Varying a minibinder against Cystatin-11

The target is Cystatin-11: MARPQQGPRLLLAIVGALVALSYQTKKKSFIHVQELPVSDPFVVTTLDFVSKEFNKKSEDKYNFRIVRVLKAVQVLTNHLEYRLNLEMQRTVCPKAERNNCTFQEGELYKKIDCFFSVFAVPWFEKYKILTKNCTDG

The starting minibinder is: GVVFHLGASENMVNFAQKIVKPEPGYSYAVVLLDEEGEFVYYVKSERDARDLVRDLRREYPRAKFVVLRLQ

The predicted pose of the binder on its target:
């Protein structure tokens, strides 16, 4: 910055603006844990991702559907995460089919209780399962 | 309340309102939503919020923004 007759005022104005931005702006990630209803829009999109990803990686012949959401918890730390406790049941549909699938009965009946922890950036449709734990119900 | 938003859906605005907490000494929050996640900036005036969004848009051209007035 040259020092013409206006140099001190211009320099002070530039420095002042930079300092004001520093003092007026605070970037923060909040720690936040909150149970959410199943109707929460980002819970819904996370459940959709989990359903698709579970069936994509499953070794079962049949598609599983989420039949009950026991608990959904939003966890915000340095990232956004959803923790889900779910009941899923085997359907009559092959793994790739997702439409109008009724549930298996009799010998092929299967219910599982699953926990998922899911990293989420819902506004960019970016999801990753961090933890999966399923047990036979 | 919501002062304005840029590129954000109703679901994103509702999310932003849910996660922002009051910060003493600040009257406004700018929530930035990008590929990395969410970021919250606190400013003292609506003018500062608008200036900050303008500057952040240059750095984060695909980000969504929600500007909130704090209690």
């Amino acid at each position: 910055m040259a020092r013409p007759q206006q140099g001190p005022r211009l320099l002070l104005a530039i420095v002042g603006a930079l300092v004001a931005l520093s003092y007026q702006t605070k970037k923060k990630s909040f720690i936040h844990v909150q149970e959410l209803p199943v109707s929460d829009p980002f819970v819904v999109t996370t459940l959709d991702f989990v359903s698709k990803e579970f069936n994509k990686k499953s070794e079962d012949k049949y598609n599983f559907r989420i039949v009950r959401v026991l608990k959904a918890v939003q966890v915000l730390t340095n990232h956004l995460e959803y923790r889900l406790n779910l009941e899923m049941q085997r359907t009559v549909c092959p793994k790739a089919e997702r439409n109008n699938c009724t549930f298996q009965e009799g010998e092929l009946y299967k219910k599982i209780d699953c926990f998922f922890s899911v990293f989420a950036v819902p506004w960019f449709e970016k999801y990753k399962i961090l933890t999966k734990n399923c047990t036979d119900g | 309340g919501v002062v304005f938003h840029l590129g954000a859906s109703e679901n994103m605005v509702n999310f932003a309102q849910k996660i922002v907490k009051p910060e003493p000494g600040y009257s406004y929050a700018v929530v930035l939503l990008d590929e990395e996640g969410e970021f919250v900036y606190y400013v003292k005036s609506e003018r500062d919020a608008r200036d900050l969004v303008r500057d952040l848009r240059r750095e984060y051209p695909r980000a969504k923004f929600v500007v909130l007035r704090l209690q």

Every structure and binding effect described here is computed rather than measured.

The first round makes the changes E23K+L33F+Y42R+D48H. In the starting binder, E23 forms a salt bridge with target K26, L33 rests on W123, Y42 pairs its backbone with K26 and touches F30, and D48 grazes Q24. Is this bad news for binding? Yes, predicted binding suffers badly. The variant has no reliable placement on the target, so the contacts cannot say which change is responsible. The starting design remains the incumbent, the best so far.

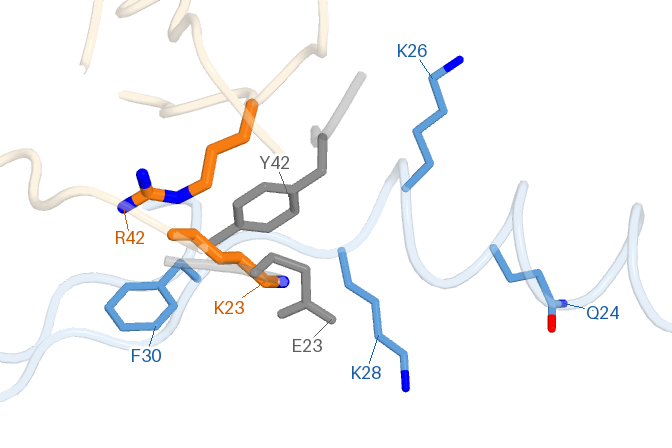
Y42R and E23K near target Q24, K26, K28 and F30, with old side chains in gray, new ones in orange and target residues in blue. Each close-up shows one of several predicted models, with close polar atoms joined by dashes; some don't hold up in repeat predictions, and the text doesn't count them.

M12, on the binder's first helix, lies against target W123. With M12T, is binding tightened or loosened? Greatly tightened, by the look of the prediction, and this becomes the incumbent. Threonine still touches W123, while binder K64 gains a hydrogen bond to the W123 backbone and binder K18 loses its salt bridge to D40. The shorter side chain may let the binder settle better around the tryptophan.

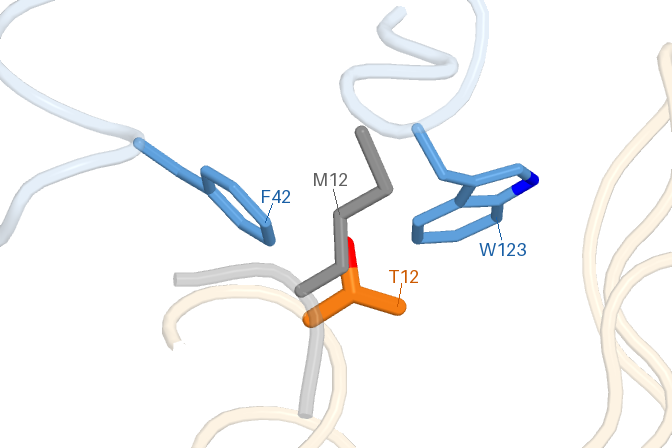
M12T beside target F42 and W123.

On the binder's third strand, F39 leans on target K27, and V40 pairs its backbone with K28 and touches F30. What is the net effect of F39E+V40I? A net gain in predicted binding, so both changes carry forward. E39 adds a salt bridge to K27, and I40 keeps the valine's contacts. The charge pair is the likelier explanation, though neither change is tested alone.

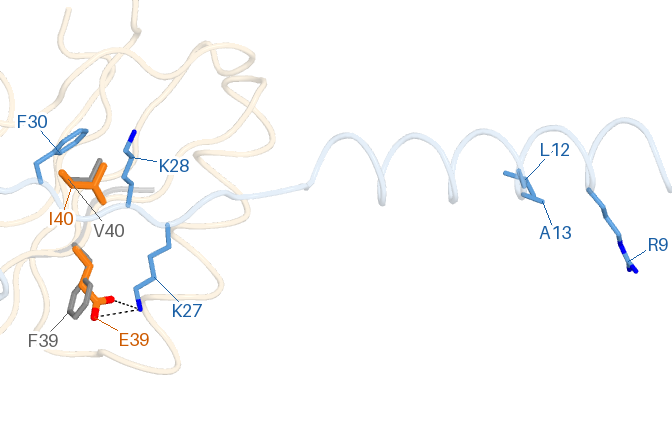
V40I and F39E with target residues including K27, K28 and F30.

Binder E23 now has salt bridges to target K26 and K28, and I40 sits against F30. Is E23Y+I40S predicted to improve on the incumbent? No, the two are roughly equal, and the incumbent stays. Y23 touches K26 without the salt bridges, while S40 trades F30 for contact with K28 and keeps the backbone hydrogen bond. That bond needs no particular side chain, which may explain the tolerance.

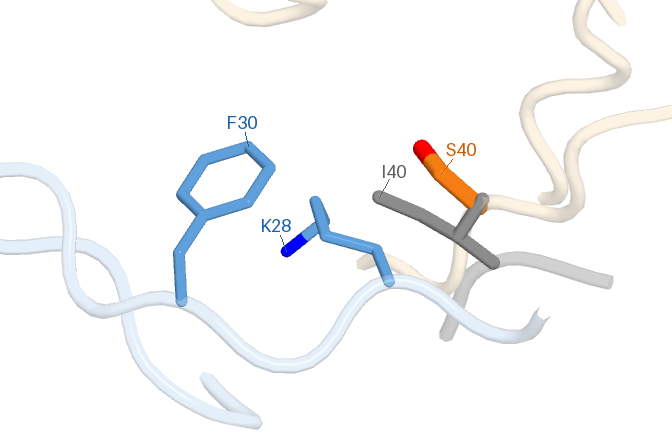
I40S beside target K28 and F30.

Binder loop residue D34 has a backbone hydrogen bond to target W123, and V43, on the third strand, touches T25. Which word fits binding with D34T+V43K, stronger or weaker? Neither: it is predicted to be about equal, and the pair is not kept. T34 preserves the backbone bond and K43 adds a hydrogen bond to T25. Binder D48, D51 and D55 all lose contact with target Y23, perhaps cancelling any benefit.

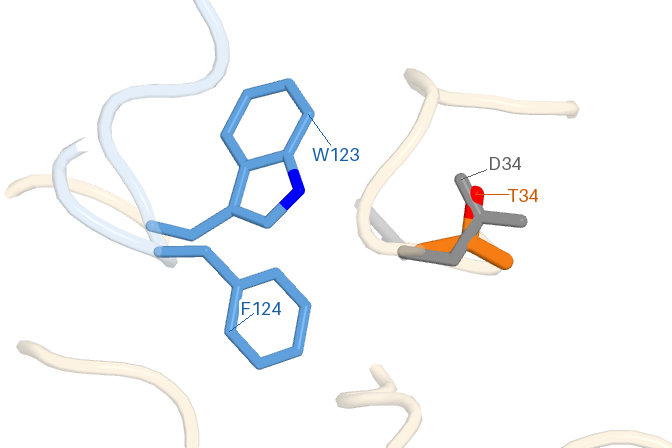
D34T near target W123 and F124, with the old binder laid onto the new pose.

The next round tries I19L+I40D+Y42Q+D55I. Binder I19 touches target L76, I40 and Y42 pair with the target's backbone and lean on F30, and D55 hydrogen-bonds to Y23. Do these changes impair binding? Yes, modelled binding is severely impaired. L19 still meets L76 and Q42 keeps its backbone bond to K26, but D40 no longer pairs with K28, neither strand position holds F30, and I55 lets go of Y23. Since serine at 40 is tolerated with the pairing intact, the disrupted strand is a plausible cause, though no single change can be blamed.

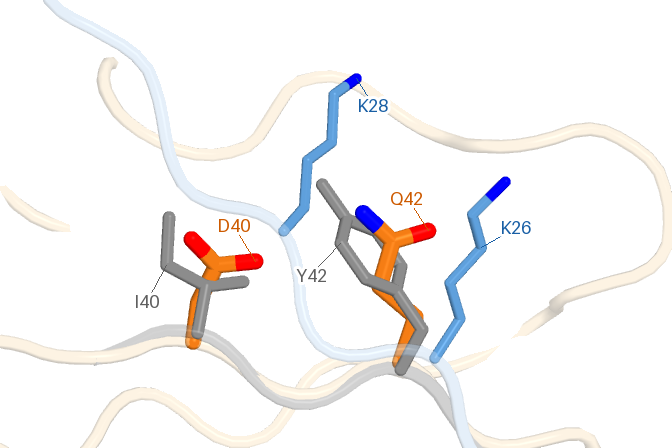
Y42Q and I40D near target K26 and K28, with the old binder laid onto the new pose.

I19, on the binder's first helix, rests against target L76. Is I19F bad news for binding? Yes, predicted binding suffers, and isoleucine stays. Phenylalanine touches the same leucine, so the contacts do not explain the loss. A bulky, rigid ring may simply fit this spot less well.

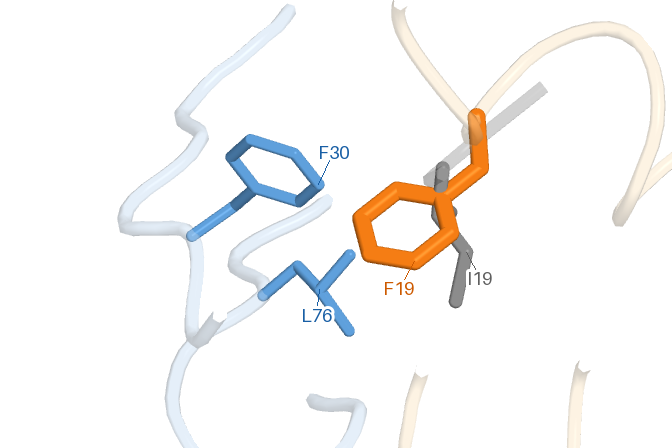
I19F beside target F30 and L76.

Binder E23 pairs with target K26 and K28, E35 lies on F124, V43 touches T25, and K44 brushes Q24. With E23A+E35L+V43K+K44M, is binding tightened or loosened? Loosened a great deal, the prediction says. L35 stays on F124, but the other changed positions have no lasting contact. Binder Y26 also slips off K26, E39 stops resting on K27, and I40 loses its backbone bond to K28. Earlier variants tolerate V43K or the loss of E23, so the damage may come from the other changes or from the combination.

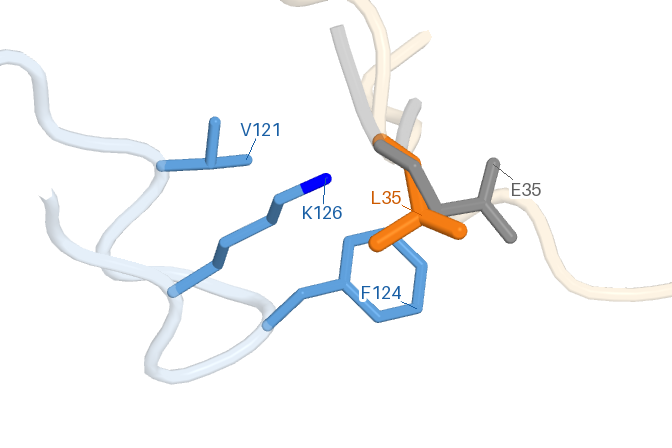
E35L with target V121, F124 and K126.

F15, on the binder's first helix, nestles among target F42, L80 and W123. What is the net effect of F15Y? Essentially none on predicted binding, so F15 stays. Tyrosine touches the same hydrophobic residues, suggesting that the ring does the work and the hydroxyl adds little.

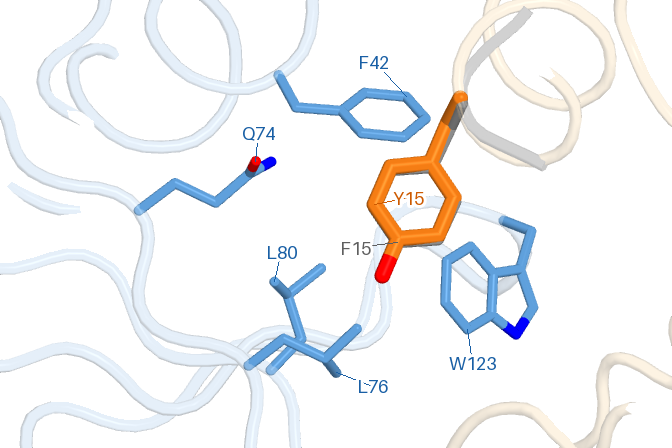
F15Y among target F42, Q74, L76, L80 and W123.

Binder K21 touches target F30, D34 bonds through the backbone to W123, E38 lies against L76 and W123, and D48 meets Y23. Is K21E+D34T+E38L+D48E predicted to be an improvement? Yes, and it becomes the incumbent. From its loop, E21 forms a salt bridge with target K28. On the third strand, L38 keeps the old contacts, reaches N78 and H79, and pairs its backbone with N78. T34 and E48 behave like their predecessors, while binder N11 loses F42. Leucine plausibly suits these hydrophobic neighbours better than glutamate, but the new salt bridge could matter too.

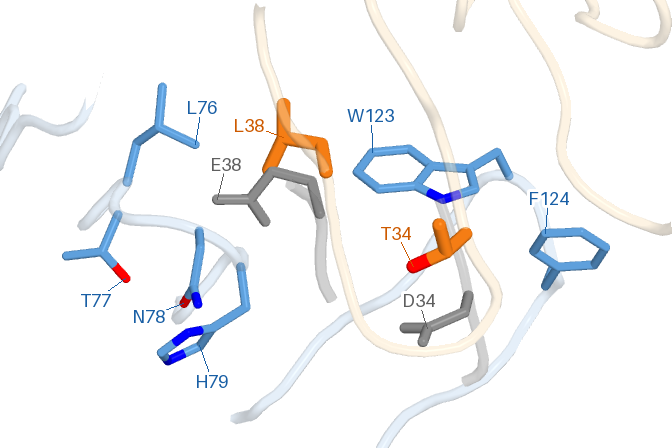
E38L and D34T with target L76, T77, N78, H79, W123 and F124.

Binder F15 and the second strand's L33 both touch target W123, with F15 also meeting F42 and L80. Is binding stronger or weaker with F15Y+L33I? Much weaker in the prediction, and the pair is dropped. No trustworthy bound arrangement emerges. F15Y alone is neutral in the previous incumbent, which casts suspicion on the differently branched isoleucine, or on altering both neighbours of W123 at once.

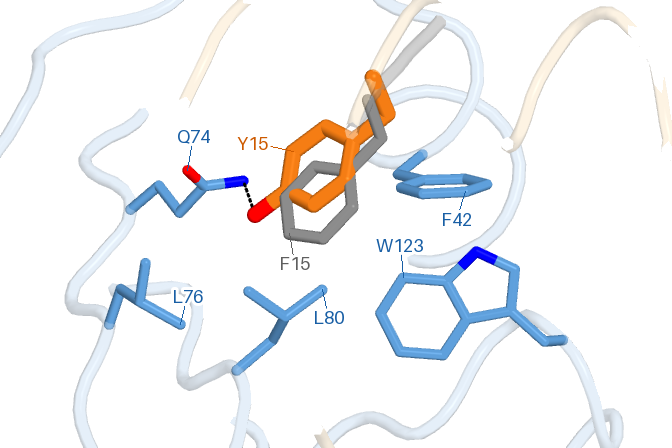
F15Y with target F42, Q74, L76, L80 and W123.

D55, on the binder's second helix, has no consistent target contact in this incumbent. Does D55Y impair binding? No, predicted binding is left intact, and the incumbent stands. The tyrosine finds no lasting partner either, which probably explains the indifference.

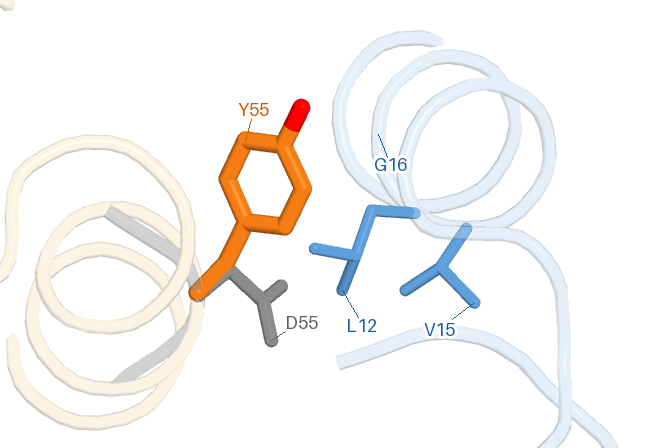
D55Y with target L12, V15 and G16.

Binder L33 sits against target W123. Is L33F on its own bad news for binding? No, the prediction is neutral, and leucine stays. Phenylalanine keeps the W123 contact, so there appears to be room for a larger hydrophobic group. This hints that L33F alone does not account for the first round, although the surrounding design has since changed.

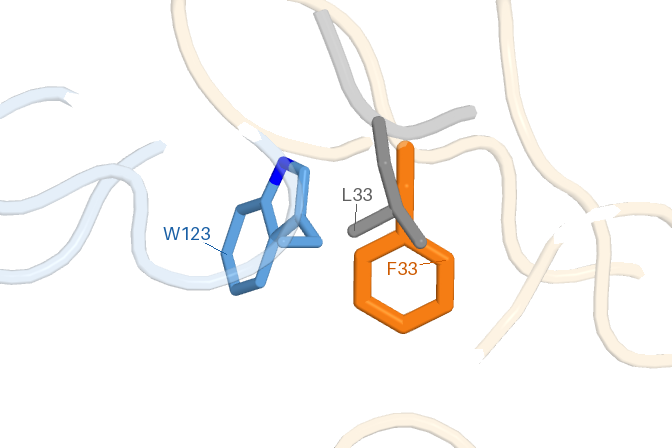
L33F beside target W123.

L33V puts a smaller side chain at the same contact with target W123. Is binding tightened or loosened? Loosened, by the look of the model, so the change is dropped. Valine still touches W123, but binder K64 no longer rests against it, while binder N11 picks up F42 and Y26 picks up T25. Valine is shorter than leucine and, like isoleucine, branches next to the backbone, so it may cover the tryptophan less well.

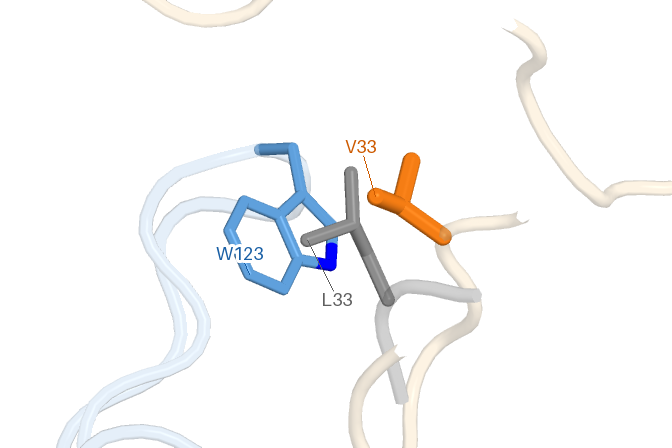
L33V beside target W123.

L33K+R47M changes that same partner of target W123 along with binder R47, a second-helix residue with no regular target contact. What is the net effect? A large loss in predicted binding. K33 still touches W123 and M47 stays uninvolved, but binder L38 comes away from L76, N78 and H79. New contacts from binder F15 to L76 and Y26 to T25 do not compensate. A charge at a hydrophobic site is the likely cause, though it is not tested separately.

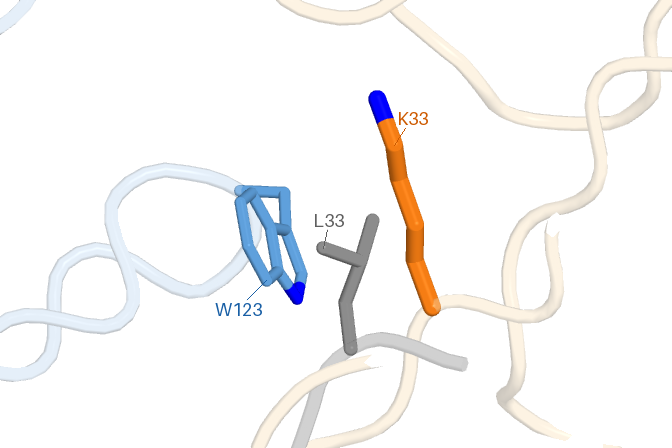
L33K beside target W123.

Binder L38 touches target L76, N78, H79 and W123. Is L38S predicted to improve on the incumbent? No, it is a step backward. Serine keeps the backbone bond to N78 and the W123 contact but gives up the rest of the packing. This single change suggests that leucine's nonpolar bulk contributes beyond the backbone pairing.

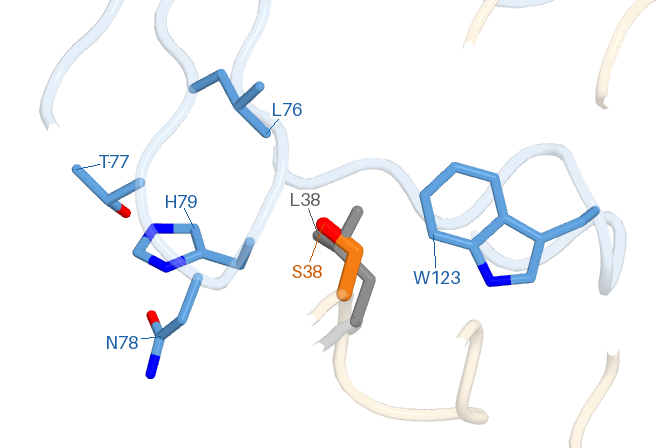
L38S with target L76, T77, N78, H79 and W123.

Y41, on the binder's third strand, leans on target K27, and binder loop residue R62 only skims F124. Is binding stronger or weaker with Y41D+R62W? Neither: the predictions are about equal, and the incumbent stays. D41 adds a salt bridge to K27, while W62 remains at the fringe of F124. Binder E39 already pairs with K27, so another acid may offer little.

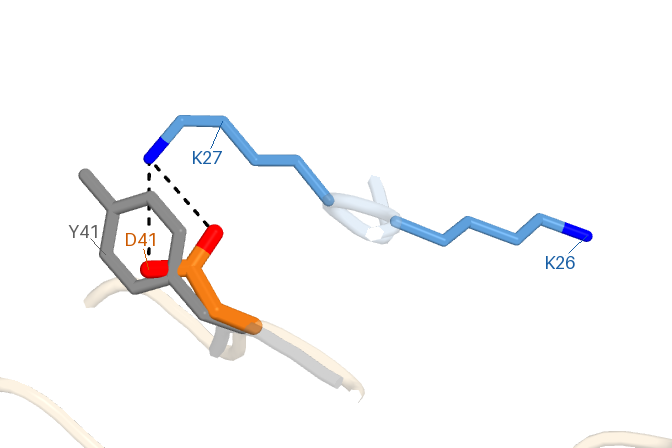
Y41D beside target K26 and K27.

The best design overall carries M12T+K21E+D34T+E38L+F39E+V40I+D48E. It is predicted to bind far better than the start, and its interface is modelled with confidence.

Its sequence is: GVVFHLGASENTVNFAQKIVEPEPGYSYAVVLLTEEGLEIYYVKSEREARDLVRDLRREYPRAKFVVLRLQ

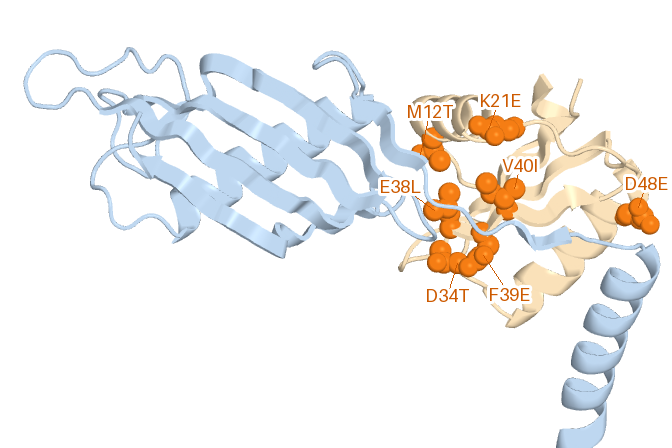
The whole final complex, with the target in pale blue, the binder in pale orange and side chains that differ from the start as orange spheres.

The predictions favor a binder that fits closely around target W123 and the hydrophobic residues F42, L76 and L80. On the binder, that means threonine over methionine at 12, the clearest single gain, along with an aromatic ring at 15, isoleucine over phenylalanine at 19, leucine or phenylalanine at 33, and leucine at 38. They also favor backbone pairing, from binder 38 to target N78 and from binder 42 to K26, with glutamates at binder 23, 39 and 21 facing target K26, K27 and K28. The evidence for those acids comes only from combined changes, and E23 is replaceable in one variant.

The things to avoid, on these predictions, are valine at binder 33, probably isoleucine and lysine there too, serine at 38, and combinations that pull the third strand away from the target's run of lysines. The larger aromatic side chains tried at peripheral positions 55 and 62 bring no predicted benefit.